Mutations in a minibinder against a bacterial Hpt domain

The surface that the binder covered on its target, a bacterial Hpt domain-containing protein, was built from helices, with hydrophobic side chains set among charged and polar ones. The binder was a helical miniprotein of 74 residues. All structures here were computed, and every verdict on binding came from prediction rather than measurement.

Target sequence: MSSTPIDVQAGIARIGDAEIWKEIVHDYIEVVEGLICEIGSSIRNQDALKLRQDAHAIKGSSLELQAGGMADLAAELEMMGRESRLDGSQEKYGQIQEEFRSLINFLSTTEGISVSG

Starting binder: SIFSEEELKEAEEIYEEAEKALEEITENVPEEEKADAVIEAFDELREEAKEKLSGPLALILILAIIILFVKRSS

Predicted structure:
Amino acid sequence: MSSTPIDVQAGIARIGDAEIWKEIVHDYIEVVEGLICEIGSSIRNQDALKLRQDAHAIKGSSLELQAGGMADLAAELEMMGRESRLDGSQEKYGQIQEEFRSLINFLSTTEGISVSG
Amino acid sequence: SIFSEEELKEAEEIYEEAEKALEEITENVPEEEKADAVIEAFDELREEAKEKLSGPLALILILAIIILFVKRSS
């Protein structure tokens, strides 16, 4: 209930400049949007190695930007890819898509950050 | 720029390191081992960036490396 998709105050405090933080967040959104699309393809193609790689990248970037929900879901997808166990991956993929949409909506409605999605 | 010339040079060197690591993996690592190699290289580069660069520049560089790795792996 009290968790947010991304900890804006912590991110800005770490960076020391709100405008720089916003530019970094825009880049993050663009990168993660592409990685999510690739994960969808890797699940359809049963490509566990690609799934693992892309999920690892989402996890790493999300941790750096204090996007804990994205990081947690990406870690689960990474583990599924690592273990070559893709049952449940379609449901998890839906969950990370929804978390991503929640993050974009949070940024655009709460912080006034315009993002494409 | 808002970063010193010295810090920007350090970031460029790490990015060049990323390019070389990716090329080595692409050319020399067996296909079934490439995912492990890519993940390990990314983790090492991410930690190096965080150690050597300011927080903002490190994050920008990490995202640039992700883009580099995604383009080469597709």

In the starting model, the binder's second helix ran from target L49 past R52, Q53 and H56 to E64. Its third helix lay against target I15, I24, D27, Y28, V31, L35 and A57. Each candidate was made from the best design so far and compared with it.

The D43F candidate ranked worse than the starting design. Binder D43, in the second helix, had formed a hydrogen bond with target H56, which a phenylalanine side chain cannot replace. That loss may have mattered, but the mutant could not be placed reliably on the target. The aspartate stayed.

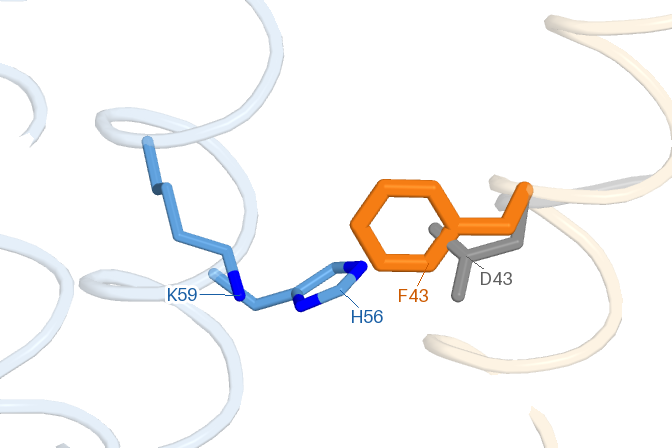
D43F laid onto the earlier design's pose, with the old side chain in gray, the new one in orange, and target H56 and K59 in blue. Dashes in these pictures mark polar contacts in a single prediction; a bond that most other predictions lack is treated as absent in the text.

Predicted affinity decreased with A35F. The small alanine, earlier in the same helix, had rested against target L49. No dependable binding geometry emerged for the mutant, so crowding by the much larger ring was only a possible explanation.

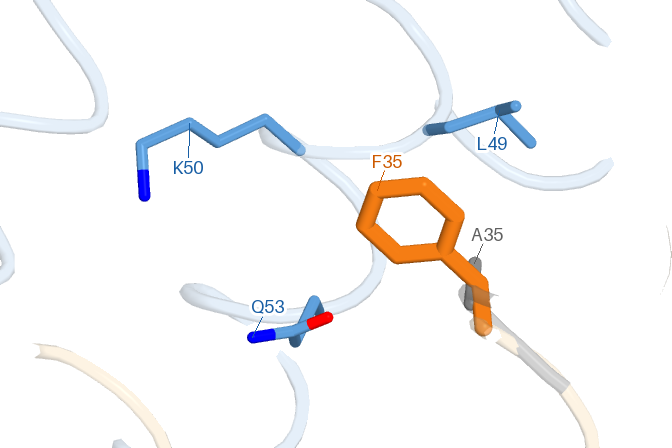
A35F beside target L49, K50 and Q53.

V70Y left the ranking about the same. Valine in the third helix had touched target L35, and tyrosine kept that contact while reaching target Q53 and A57. Binder V38, however, lost its packing against Q53. Gain and loss may have cancelled, and the mutation was not retained.

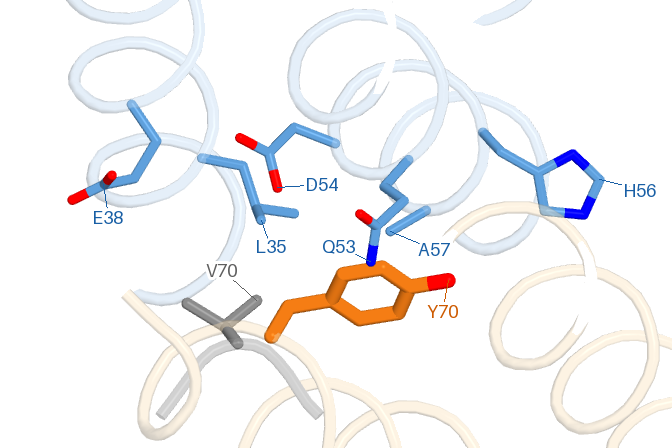
V70Y among target L35, Q53 and A57.

The calculation strongly disfavored L63R. This leucine, midway along the third helix, had packed against target D27 and Y28. Although arginine might in principle pair with D27, the mutant had no trustworthy pose. Burying a charge where a hydrocarbon side chain had fitted was a likely cost.

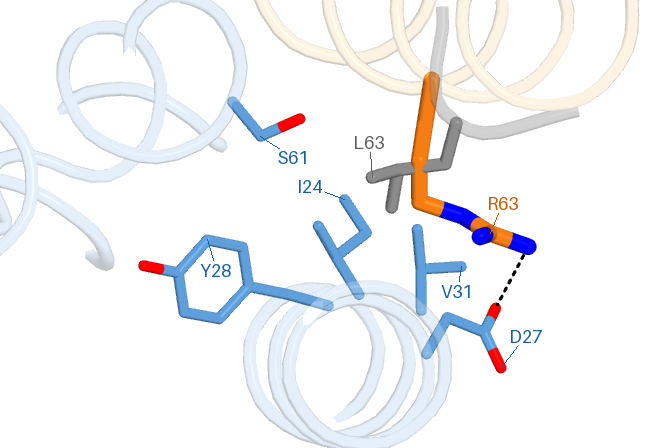
L63R with target I24, D27, Y28 and V31.

With P56E, predicted affinity was lower. Both proline and glutamate lay against target I15, so the contact partner did not explain the difference. A compact, nonpolar ring near the start of the third helix may have suited that isoleucine better than a flexible, charged side chain did.

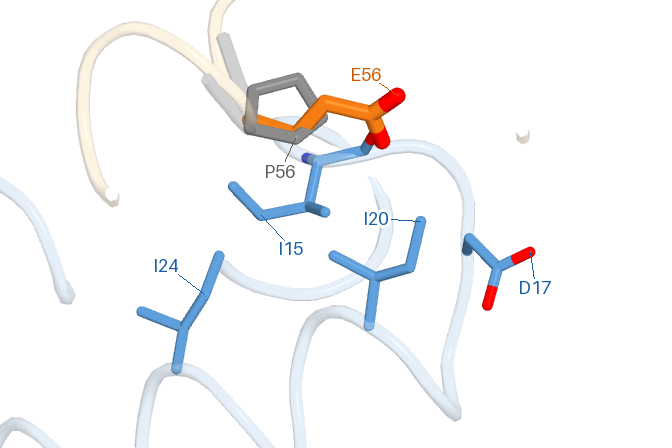
P56E near target I15, D17 and I20.

I67K ranked far better and became the best design so far. Isoleucine in the third helix had packed against target V31. Lysine preserved this contact and added a salt bridge to target D27. Its construction probably suited the boundary between hydrophobic and acidic surface, since the methylene chain can cover a valine while the terminal amine meets a carboxylate.

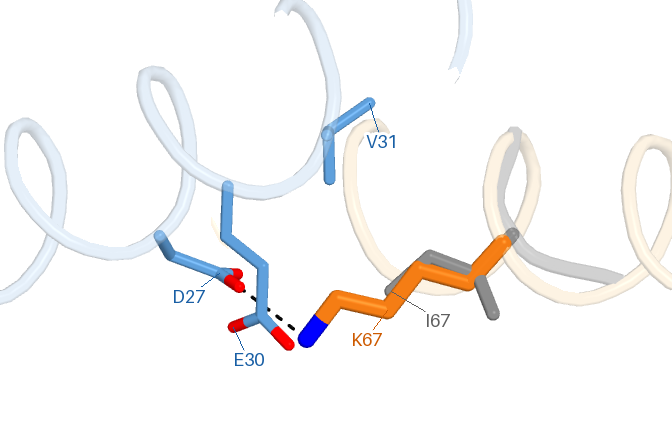
I67K with target D27, E30 and V31.

Adding K71E to that design made no appreciable difference to predicted affinity. Neither lysine nor glutamate, a helical turn beyond binder K67, maintained contact with the target, which presumably explained why even a charge reversal was tolerated. K71 was left in place.

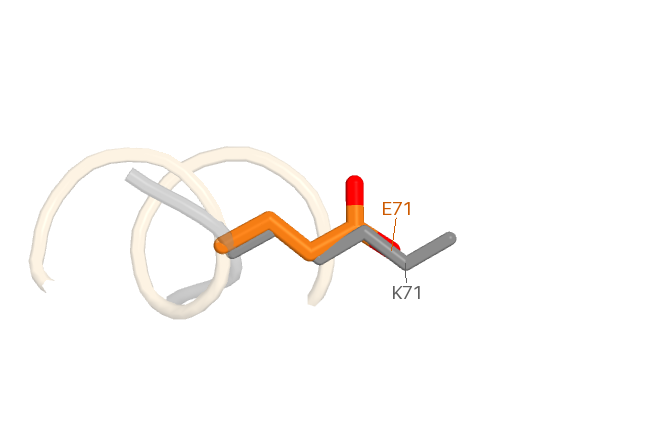
K71E, with no target residue near enough to be drawn.

The candidate R46P+G55I ranked far worse. In the second helix, binder R46 had formed a salt bridge with target E64 and a hydrogen bond to the backbone of target G60. Binder G55, in the third helix, had only grazed target I15. The mutant's placement was uncertain. Proline cannot supply arginine's polar contacts and tends to break helices, making it a plausible cause, but the two mutations were not separated.

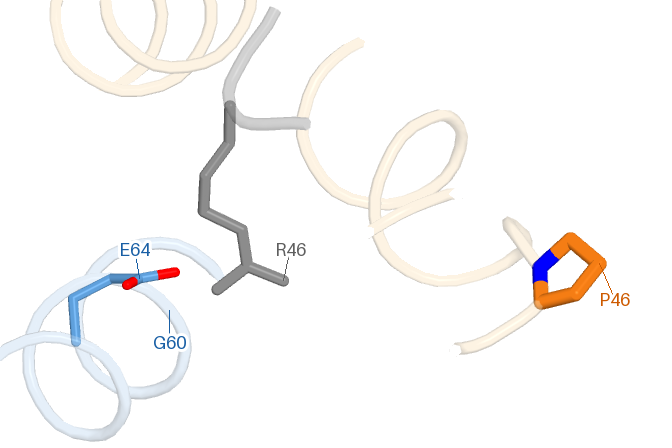
R46P superimposed on the earlier design's pose, beside target G60 and E64.

V38Q was neither favored nor disfavored by the calculation. In the second helix, valine's packing against target Q53 gave way to a hydrogen bond with the same residue, and binder A35 also came to touch Q53. A hydrogen bond between groups that would otherwise bond to water often yields little, as may have happened here. Valine was kept.

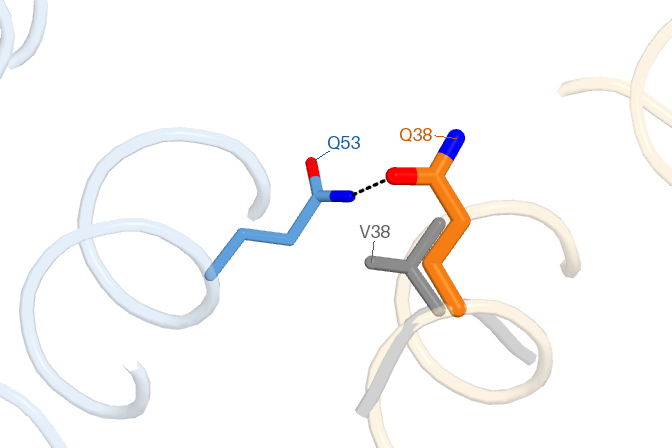
V38Q next to target Q53.

Predicted affinity decreased sharply with P56Y. Tyrosine retained proline's contact with target I15 and extended to target I20, so the contacts alone did not account for the decline. Together with P56E, the result suggested that this position depended on proline's small size or its constraint on the backbone.

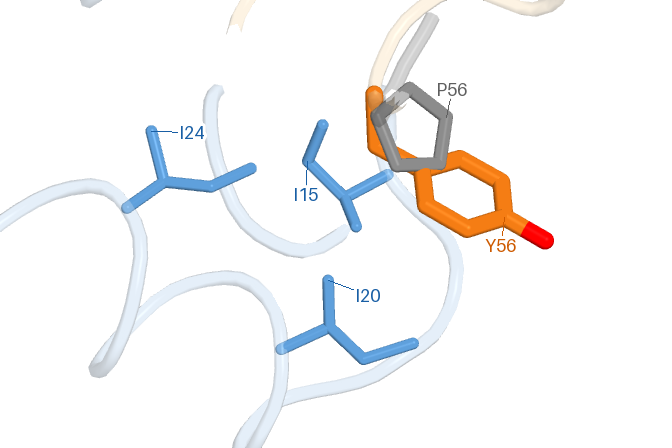
P56Y with target I15, I20 and I24.

For V70N, predicted affinity was higher, and the mutation was carried forward alongside I67K. Asparagine still packed against target L35, as valine had, and also formed a hydrogen bond with target K50. A short amide may have matched this partly polar edge of the interface better than either valine or the larger tyrosine.

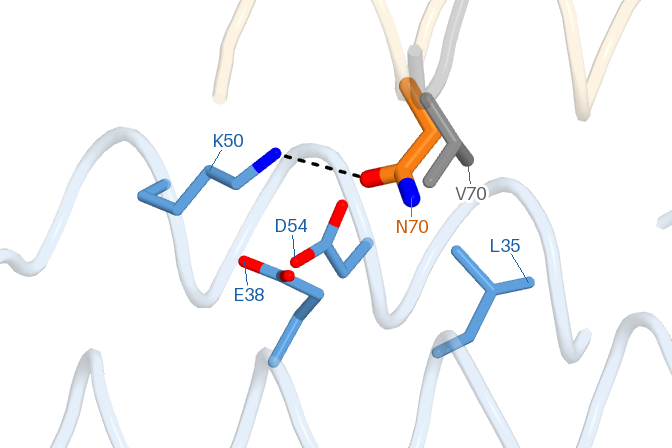
V70N among target L35, E38, K50 and D54.

K50L+L63Y ranked worse than the new best design so far. Leucine in place of the binder's own K50, in the second helix, still touched target E64 but could not keep the salt bridge. Tyrosine at binder position 63 stayed against target D27 and Y28 while exchanging V31 for S61. Elsewhere, binder I60 left target I24, and binder K67 switched from target D27 to E30. Either the missing charge or the rearranged packing could have been responsible.

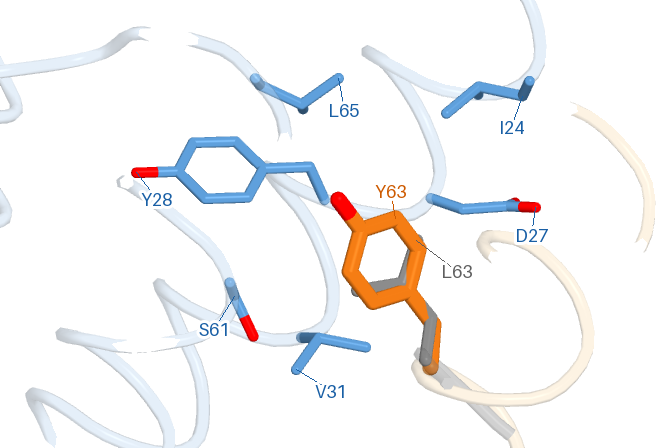
L63Y surrounded by target D27, Y28, V31 and S61.

R46Y+L63N gave a much lower predicted affinity. Tyrosine replaced the arginine's salt bridge to target E64 with a hydrogen bond. Asparagine hydrogen-bonded to target D27 and still touched V31, but lost leucine's contact with Y28, while binder K67 gained a salt bridge to target E30. The new polar contacts apparently did not compensate for the lost charge pair and hydrophobic packing, although each mutation's share remained unknown.

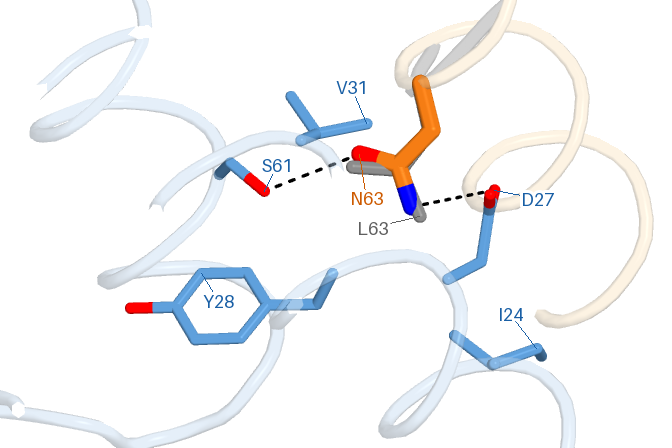
L63N facing target D27, Y28 and V31.

E32P+I60Q was heavily disfavored by the calculation. Binder position 32, in the second helix, only brushed target L49 before and after. Glutamine at position 60, in the third helix, kept isoleucine's contact with target I24, but the salt bridge from binder K67 to target D27 disappeared. That loss, a polar amide on hydrophobic surface, or backbone strain from proline might each have contributed.

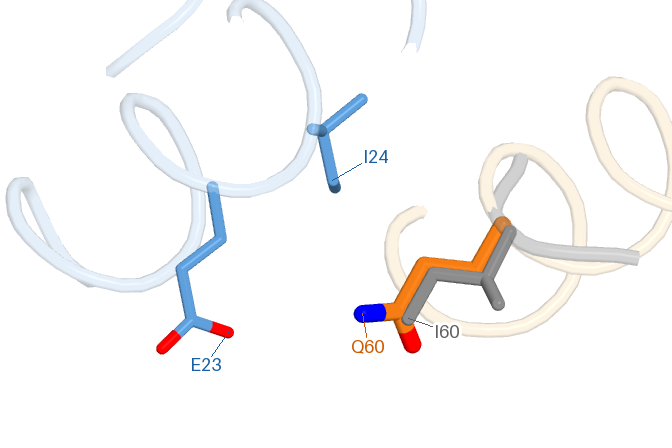
I60Q beside target E23 and I24.

The combination R46G+S73V ranked far worse. Binder R46 had packed and paired with target E64, whereas binder S73, in the terminal loop, had held no persistent contact. The mutant could not be positioned with confidence. Glycine removes the side chain and makes a helix more flexible, so suspicion fell on position 46, though that arginine was never mutated alone.

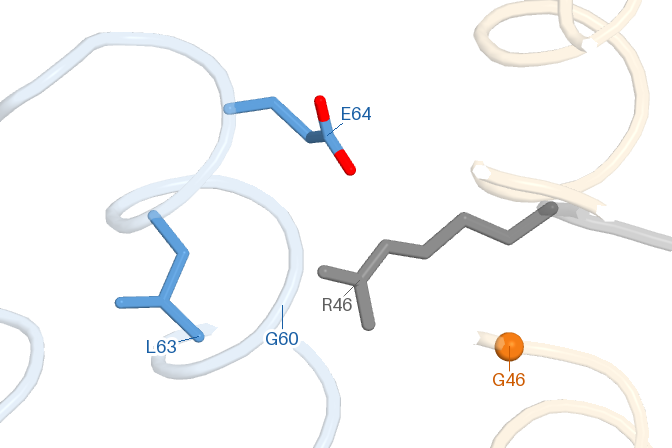
R46G overlaid on the earlier design's pose, with target G60 and E64.

I60W lowered predicted affinity. Tryptophan retained the contact with target I24, added target E23, and formed a hydrogen bond with target D27, which lost its salt bridge to binder K67. The bulky indole may have fitted awkwardly or competed with the lysine for D27. The best design so far still carried only I67K+V70N.

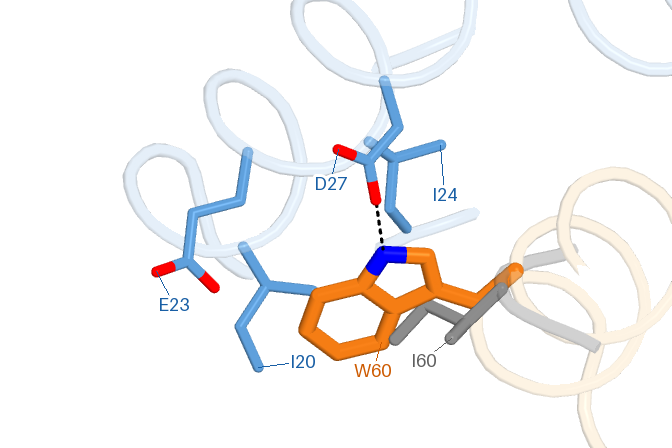
I60W with target I20, E23, I24 and D27.

With G55I+I60F, predicted affinity increased, and both mutations were kept. Where glycine had scarcely reached target I15, isoleucine packed against target R14. Phenylalanine broadened the contact at position 60 from target I24 to include I20 and E23. The added nonpolar coverage seemed to outweigh the drawbacks: binder K67 lost its salt bridge to target D27, and binder K50 came close to the similarly charged target R14. Neither mutation could be credited separately.

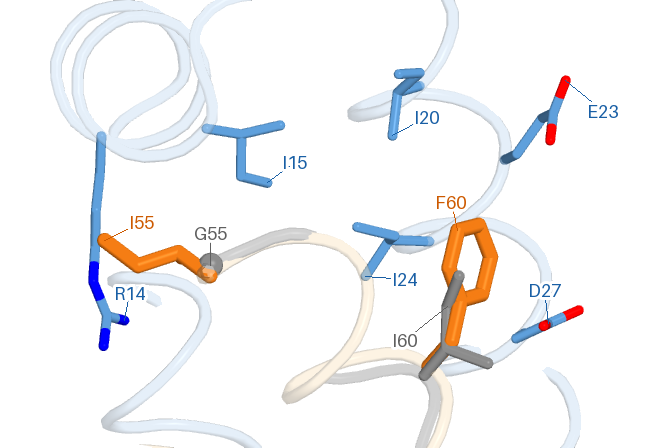
G55I+I60F with target R14, I15, I20, E23 and I24.

A35W+K50N ranked far worse than that design and was discarded. Tryptophan extended alanine's contact with target L49 to target K50 and Q53, while binder N70 came away from target L35. Asparagine at binder position 50 offered target E64 a hydrogen bond in place of a salt bridge. The result agreed with the earlier penalty for a large ring at position 35, but the lost charge pair could also have contributed.

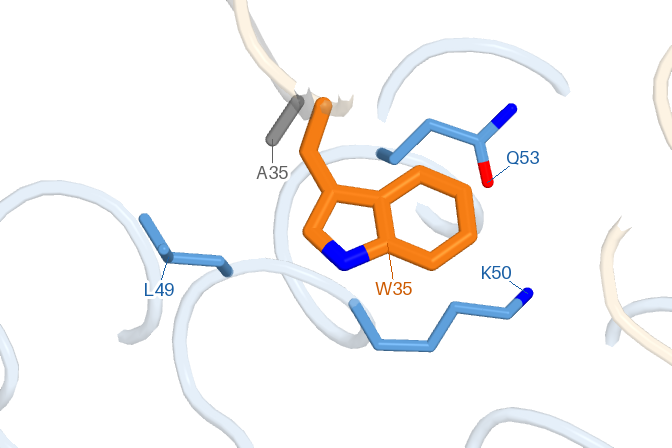
A35W against target L49, K50 and Q53.

The best design overall carried G55I+I60F+I67K+V70N. It ranked far better than the starting binder, and its interface was predicted with confidence.

Final binder: SIFSEEELKEAEEIYEEAEKALEEITENVPEEEKADAVIEAFDELREEAKEKLSIPLALFLILAIIKLFNKRSS

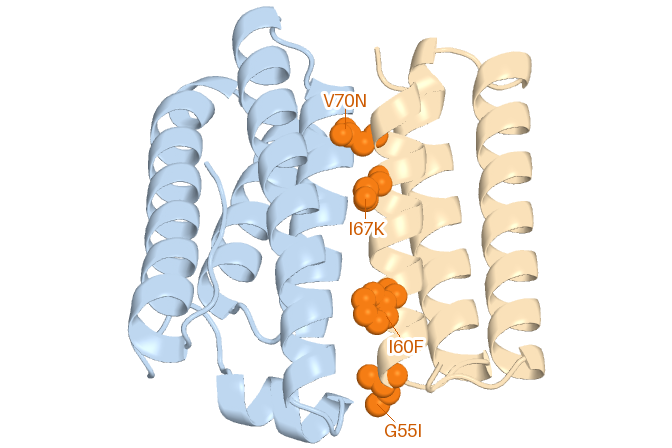
The final complex, with the target in pale blue, the binder in pale orange, and the side chains changed by G55I+I60F+I67K+V70N as orange spheres.

The predictions favored a binder with a hydrophobic face on its third helix. In the final model, binder L59 and F60 covered target I24, binder L63 met target D27, Y28 and V31, and binder I66 lay against target V31, L35 and A57. Isoleucine at binder position 55 together with phenylalanine at 60 extended this face, and proline was preferred at 56. At the margin, lysine was favored at 67 and asparagine at 70. In the final model these two showed only packing, against target V31 and L35, so their earlier polar contacts did not appear indispensable.

Along the second helix, the favored designs combined packing with complementary polar groups. Binder V38, I39 and F42 covered the region of target Q53 and H56, binder D36 paired with target R52, binder D43 hydrogen-bonded to target H56, and binder R46 and K50 supplied positive charge to target E64. The predictions argued against large aromatic side chains at binder positions 35, 43 and 56, glutamate at 56, tryptophan at 60 and arginine at 63. On the less direct evidence of paired mutations, they also favored keeping positions 60 and 63 nonpolar and preserving both basic residues that faced target E64.